# Shaping a minibinder for an NAD dependent epimerase/dehydratase

The target is an NAD dependent epimerase/dehydratase family protein from the Terrabacteria group.

Target sequence: MVRVPPITHSGLDRHGFARTLIALAKAKGFSGYPGDGGNRWPAGHTRDVARVFRLAVERAPAGSRLHAAGEPGIPVRDIARSIGDHLGIPTRSVAPDDVVDHFGFLAALIGLDNPVSTARTRKLLGWEPTHPGLLADFATGDYFDDGAADSMRI

Starting minibinder, 70 residues: KINFNIMKSDLKYALGIEMAKELKVKIKIIFDEDHPGDLDHIKKIIFTSKKATIELFVKDDGEFVVKITQ

Predicted complex (target, then binder):
């Protein structure tokens, strides 16, 4: 069994976790993170994640439990700051009492500390991430191109 | 509007495309029963290779998983 990181990112990402945070920042006029933003989320480039599945078919014993995260835990504050910097808007802490109003359906998840270990995946499969991390993908991908953001109307 | 179910389906589809490339197989998309053909309502994606059947889905507890059956 291979576990997919909640933040799976690439140029094919149209409505994922990262794009949802960007849309919220645009709508609110600032990029928010819950509390001190020190809670962490794992991430993985879609192509790196897909390669874990191929290698697991080829090499993993039955019953293996593997995490496909290229990055085991990124602080949410760092994600929010990168978004704010790219959009040219402030990055701000969202107080606990305001988290539901700010994050909507993500409120239950955004404050969780959710790091993962990928040591088994790397050792068992001889796997390493080879594509950009999340914040590098923010810098080089199409996350902040105006045409890509227009799909928020759905 | 973006909601959690749409976000999950978009993630399955994007990952399904890259998995199909890696495995060199076609995908079979299973949609939610009341939303046939709707890419925003994907229940799971199935890949069939010579060695394995592979299913990409979300468990009841919200975890995204790939199950490999040989």

All structures and binding effects described here are computed predictions, and none has been measured.

## Round 1: L23R and F64Y

With L23R in the binder's first helix and F64Y in its fourth strand, the variant ranks lower than the starting design. Originally, Leu23 rests against target Arg54, while Phe64 packs against target Val4 and shares a backbone hydrogen bond with it. The variant cannot be placed reliably, so its contacts are unknown. An arginine facing Arg54 could be repelled, but either substitution may be responsible. The starting design remains the current lead.

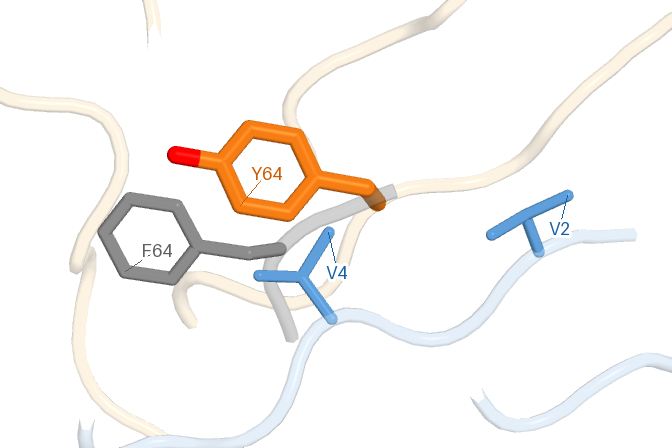
F64Y beside target Val2 and Val4, with the old side chain in gray, the new one in orange and target residues in blue. Throughout, dashed lines are the polar contacts of just the one model drawn; the text follows the consensus of the predictions, so the two can differ.

## Round 2: A14N

The helix substitution A14N is expected to enhance affinity. Ala14 simply leans on target Leu12, whereas Asn14 keeps that contact and adds a hydrogen bond to the Leu12 backbone. A short amide side chain is a natural partner for an exposed peptide group, which probably explains the gain. A14N is carried forward.

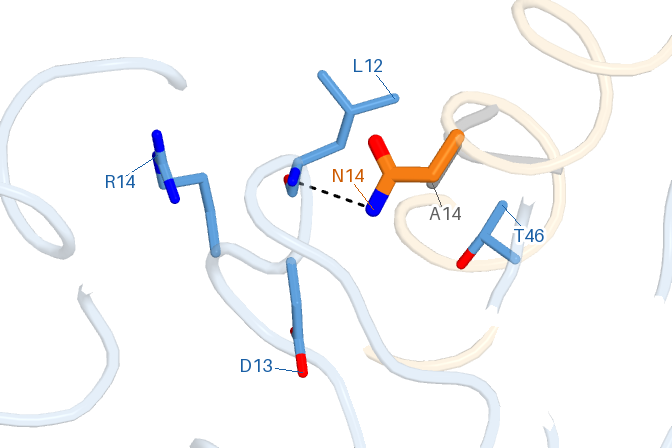
A14N with target Leu12, Asp13, Arg14 and Thr46.

## Round 3: K1S and F64V

Combining K1S at the N-terminus with F64V in the fourth strand makes predicted affinity much higher. Neither Lys1 nor Ser1 holds a steady contact with the target. In the current lead, Phe64 packs against target Val4 but lacks the backbone hydrogen bond seen at the start; Val64 makes both contacts. Binder Val65 and Lys67 also gain packing against target Arg3 and Met1, respectively, and binder Phe4 reaches target Leu106.

Valine favors extended strands, so better pairing with the target's strand is a plausible cause, although the two substitutions are not tested separately. Both are kept.

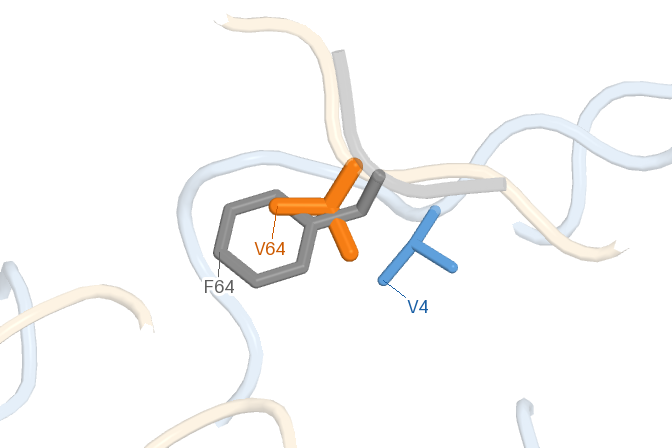
F64V next to target Val4.

## Round 4: I2L

I2L, in the N-terminal loop, is expected to give a much weaker binder. Ile2 sits against target His15 and Phe105, but Leu2 finds no lasting partner. Distant contacts go too, including the backbone hydrogen bond between binder Val64 and target Val4. Since the two side chains are isomers, shape is the likely issue: isoleucine branches at the beta carbon, next to the backbone, and may hold the loop in place. Ile2 stays.

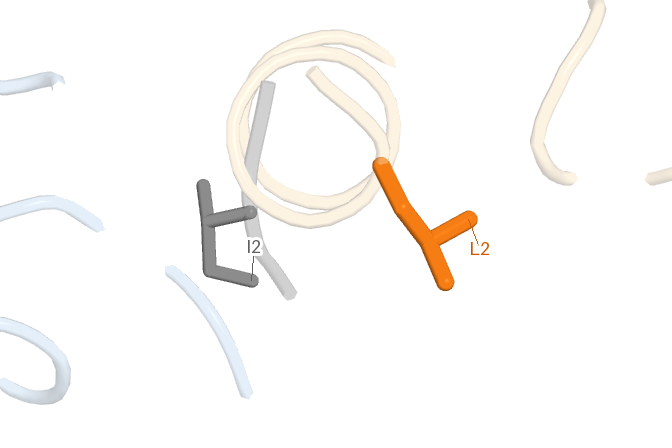
I2L, with the old binder laid onto the new pose and no target residue near enough to draw.

## Round 5: D10S

Predicted affinity is far lower with D10S in the helix. Asp10 packs against target Arg14 and His15 and hydrogen bonds to their backbone, despite the nearby negative charge of target Asp13. Ser10 only grazes target His15 and Gly16. The binder shifts, and its Ile2 and Phe4 lose contacts. A carboxylate is a good acceptor for backbone NH groups, and that anchoring seems to outweigh any repulsion. The substitution is dropped.

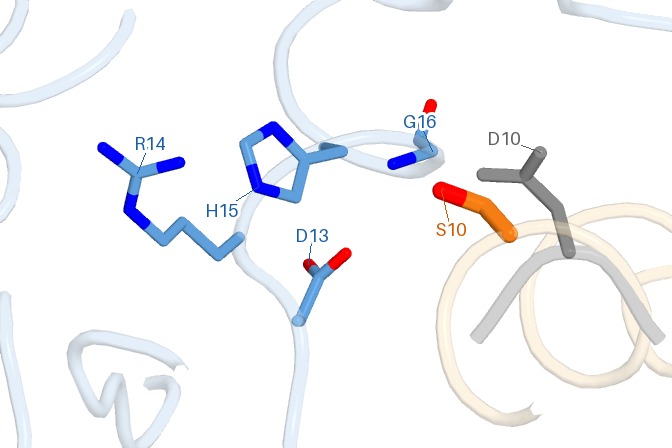
D10S with target Asp13, Arg14, His15 and Gly16.

## Round 6: I54L

The variant carrying I54L in the third strand ranks higher. Both Ile54 and Leu54 pack against target Val57, so the contacts alone do not explain the difference. Leucine may simply fit this hydrophobic spot more comfortably. I54L becomes part of the current lead.

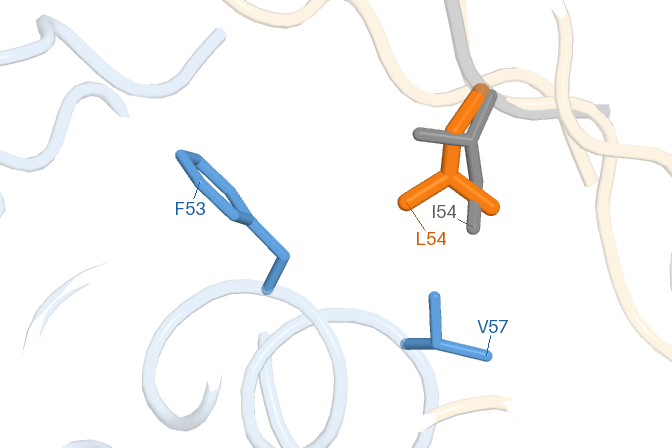
I54L near target Phe53 and Val57.

## Round 7: D10Y and L11Y

Together, the neighboring helix substitutions D10Y and L11Y are expected to reduce affinity sharply. Tyr10 still lies against target Arg14 and His15 but loses aspartate's hydrogen bonds to their backbone. Tyr11 retains leucine's contacts with target Val4 and Thr8, adds target Pro6 and hydrogen bonds to the backbone of target Pro5. The lost Asp10 bonds would fit with round 5, though the bulk of two aromatic rings could also matter. Neither tyrosine is kept.

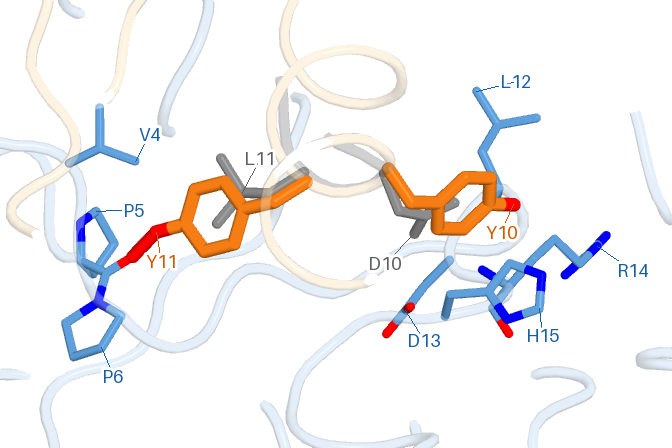
D10Y and L11Y among target residues including Val4, Pro5, Pro6, Arg14 and His15.

## Round 8: S49T

S49T, in a binder loop, yields what is expected to be a stronger binder. Ser49 has no steady partner, while Thr49 brushes target Val57, and binder Ile68 gives up its own contact with that valine. The extra methyl group may suit the hydrophobic surface, but so light a touch is an incomplete explanation. S49T is carried forward.

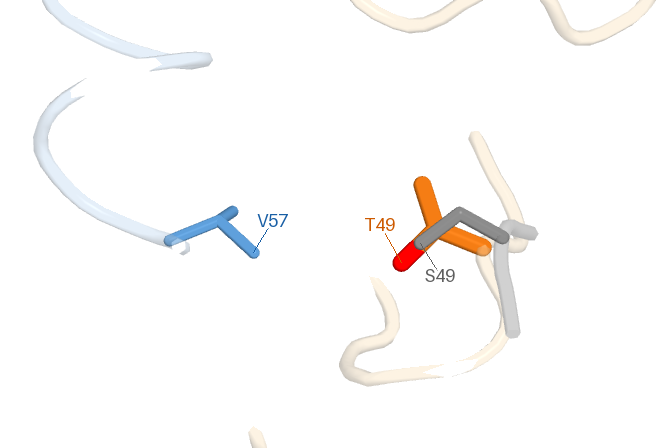
S49T beside target Val57.

## Round 9: L11R and L15R

With L11R and L15R, one helical turn apart, the design ranks far lower. Leu11 normally contacts target Val4 and Thr8, and Leu15 nestles among target Val4, Thr46, Val49 and Ala50. No dependable binding arrangement emerges for the variant. This uncharged, largely hydrophobic patch probably cannot accommodate two long, charged side chains, though their separate effects are unknown. Both leucines stay.

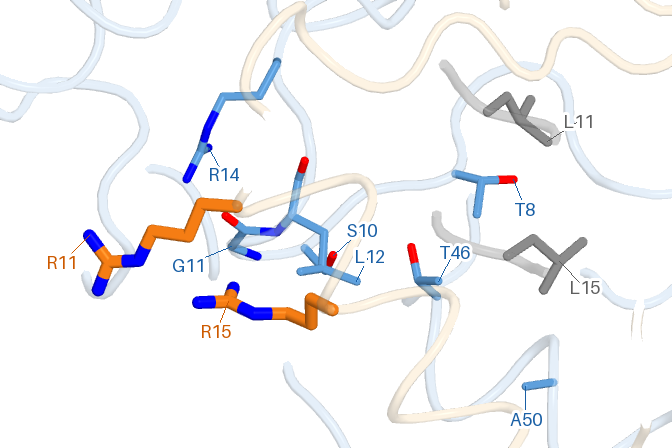
L11R and L15R, with the variant laid onto the earlier design's pose near target residues including Thr8, Leu12, Thr46 and Ala50.

## Round 10: S1T

S1T leaves predicted affinity essentially unchanged. At the tip of the binder chain, Ser1 only skims target Ile154, and Thr1 makes no persistent contact. Elsewhere, binder Ile68 regains its packing against target Val57 as binder Gln70 loses its hydrogen bond to that residue's backbone. Neither small side chain seems to contribute much at position 1, and the current lead keeps serine.

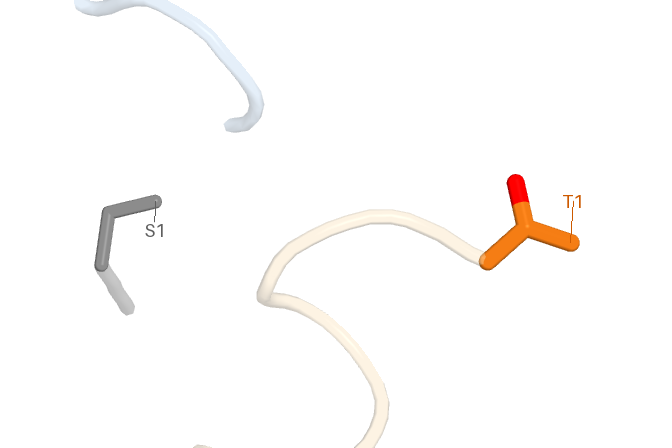
S1T, with the old binder superimposed on the new pose and no target residue within drawing range.

## Round 11: F4S

Near the start of the helix, F4S is expected to reduce affinity greatly. The Phe4 ring lies against a hydrophobic cluster of target Phe105, Leu106 and Leu109, and the small, polar Ser4 holds on to none of them. Binder Ile2, Met7 and Asp10 each lose a contact as well, suggesting that the ring helps seat this whole end of the binder. Phe4 is retained.

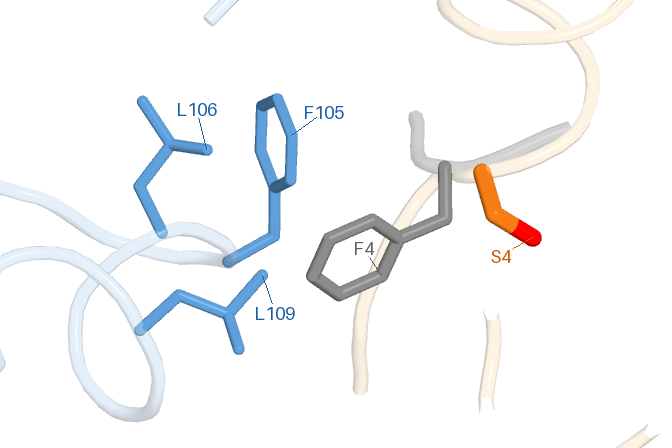
F4S with target Phe105, Leu106 and Leu109.

## Round 12: I2V

The loop variant I2V ranks about level with the current lead. Ile2 now packs against target His15, Phe105 and Ile154, whereas the shorter Val2 keeps only Phe105. Valine shares isoleucine's beta branch, which the leucine of round 4 lacks. That shape, along with the Phe105 contact, may therefore matter more than reach. The current lead is unchanged.

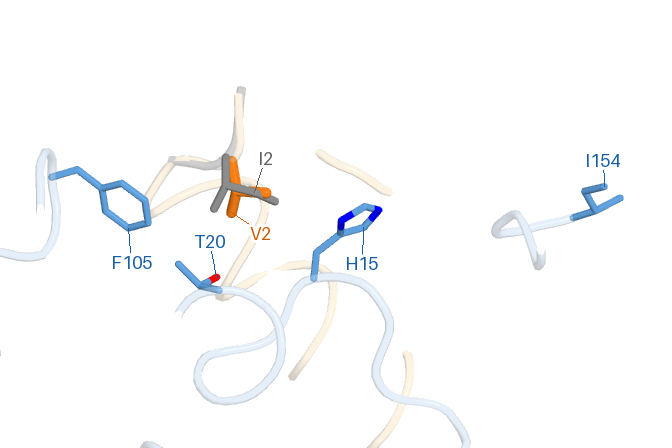
I2V with target His15, Thr20, Phe105 and Ile154.

## Round 13: V65K

Placing V65K in the fourth strand makes predicted affinity much lower. Lys65 packs against target Met1 and Arg3 just as Val65 does, but it brings a positive charge close to that arginine. Repulsion is the likely cost, perhaps compounded by lysine's weaker preference for strands. Val65 stays.

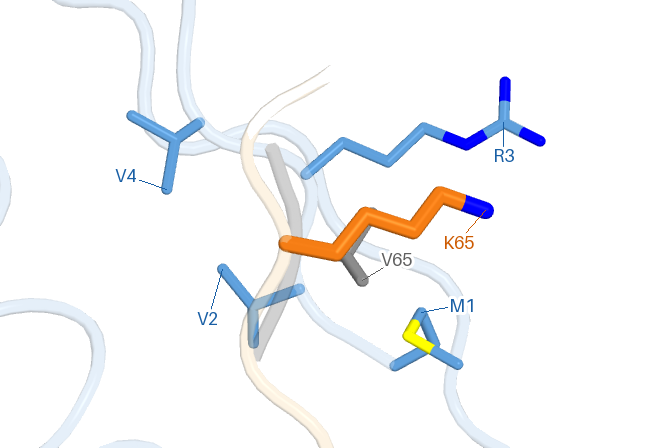
V65K alongside target Met1, Val2, Arg3 and Val4.

## Round 14: L39F and K59H

L39F in a loop and K59H in the third strand are together expected to have little effect on affinity. Leu39 just reaches target Arg153, while Phe39 hydrogen bonds to it through the binder backbone and packs against target Ile154. His59 meets target Met1, where Lys59 has no steady partner. Binder Asp61 gains a salt bridge with target Arg3 as binder Glu63 loses its packing there. The added contacts bring no net benefit, for reasons that are unclear, and neither substitution is adopted.

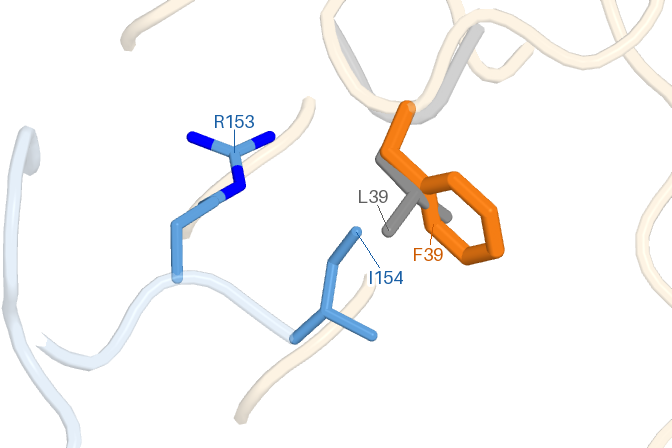
L39F near target Arg153 and Ile154.

## Round 15: I2V and Q70R

Pairing I2V with Q70R at the C-terminus gives about the same predicted affinity. Val2 again keeps only target Phe105. Gln70 hydrogen bonds to the backbone of target Val57, and the longer Arg70 extends this to target Ala56 and Ala60, while the salt bridge between binder Asp40 and target Arg153 disappears. As I2V alone is neutral, Arg70 seems to add little, perhaps because a chain end is mobile and exposed to water. The current lead stands.

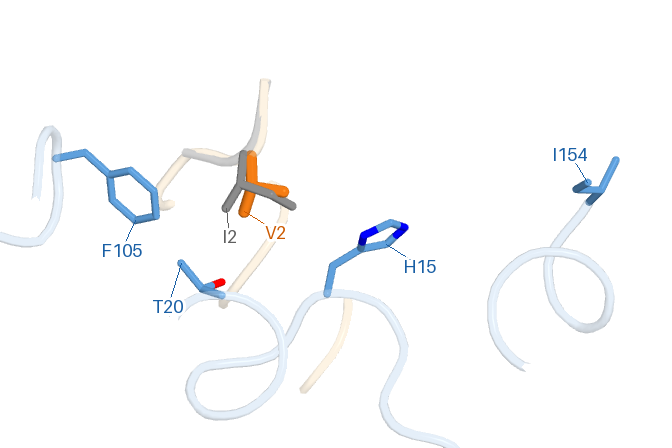
I2V in the double variant, with target His15, Thr20, Phe105 and Ile154.

## Round 16: L11Q

The helix variant L11Q is expected to be a far weaker binder. Leu11 packs against target Val4 and Thr8; Gln11 instead hydrogen bonds to the Thr8 backbone and to target Asp13. The binder moves, and although it picks up other contacts, its Ile2 and Phe4 both leave target Phe105. New polar bonds apparently cannot replace leucine's nonpolar fit, so L11Q is set aside.

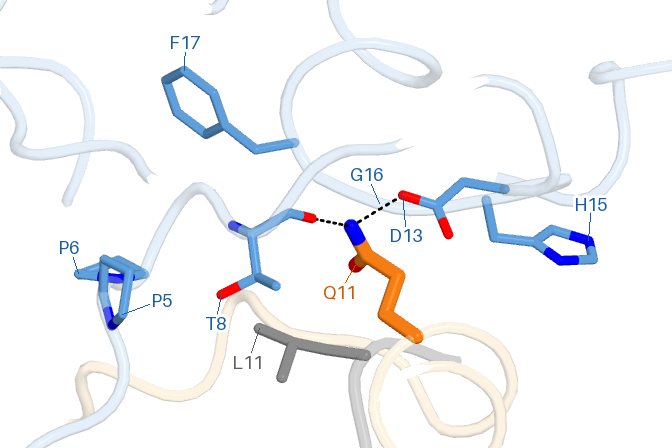
L11Q among target residues including Pro6, Thr8, Asp13 and Phe17.

## The final design and what the target wants

The best design overall is the one from round 8. It carries K1S, A14N, S49T, I54L and F64V, and its predicted affinity is much higher than that of the start.

Final sequence: SINFNIMKSDLKYNLGIEMAKELKVKIKIIFDEDHPGDLDHIKKIIFTTKKATLELFVKDDGEVVVKITQ

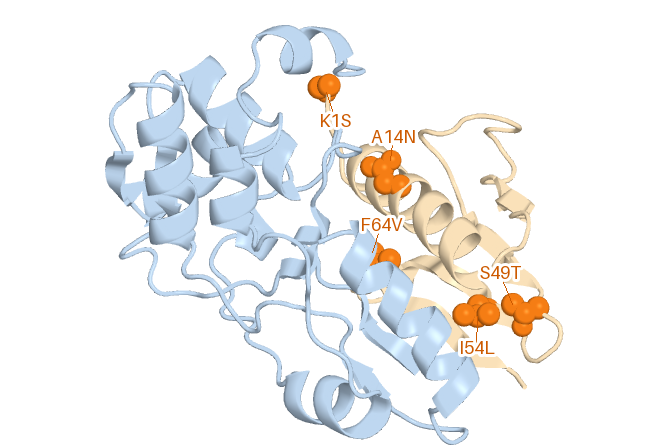
The final complex, with the target in pale blue, the binder in pale orange and side chains that differ from the start as orange spheres.

The predictions favor a binder helix with well-fitted hydrophobic anchors: an aromatic Phe4 for target Phe105, Leu106 and Leu109, and leucines at positions 11 and 15 for the patch around target Val4. Just before the helix, position 2 does best with beta-branched isoleucine or valine. Short polar side chains are favored where they reach the backbone of the target loop from Leu12 to Gly16, as binder Asp10 and Asn14 do. Binder Glu18 and Glu22 form modelled salt bridges with target Arg47 and Arg54, though no round tests them.

In the binder's sheet, the predictions favor valines at positions 64 and 65 along the target's N-terminal strand. Near target Val57, they prefer leucine at binder position 54 and threonine at loop position 49.

They argue against shrinking binder Phe4 or Asp10 to serine, using leucine at position 2, putting polar or charged side chains in place of the helix's leucine anchors, and bringing positive charge close to target Arg3. Extra contacts at the binder's position 39 or C-terminus appear to offer little.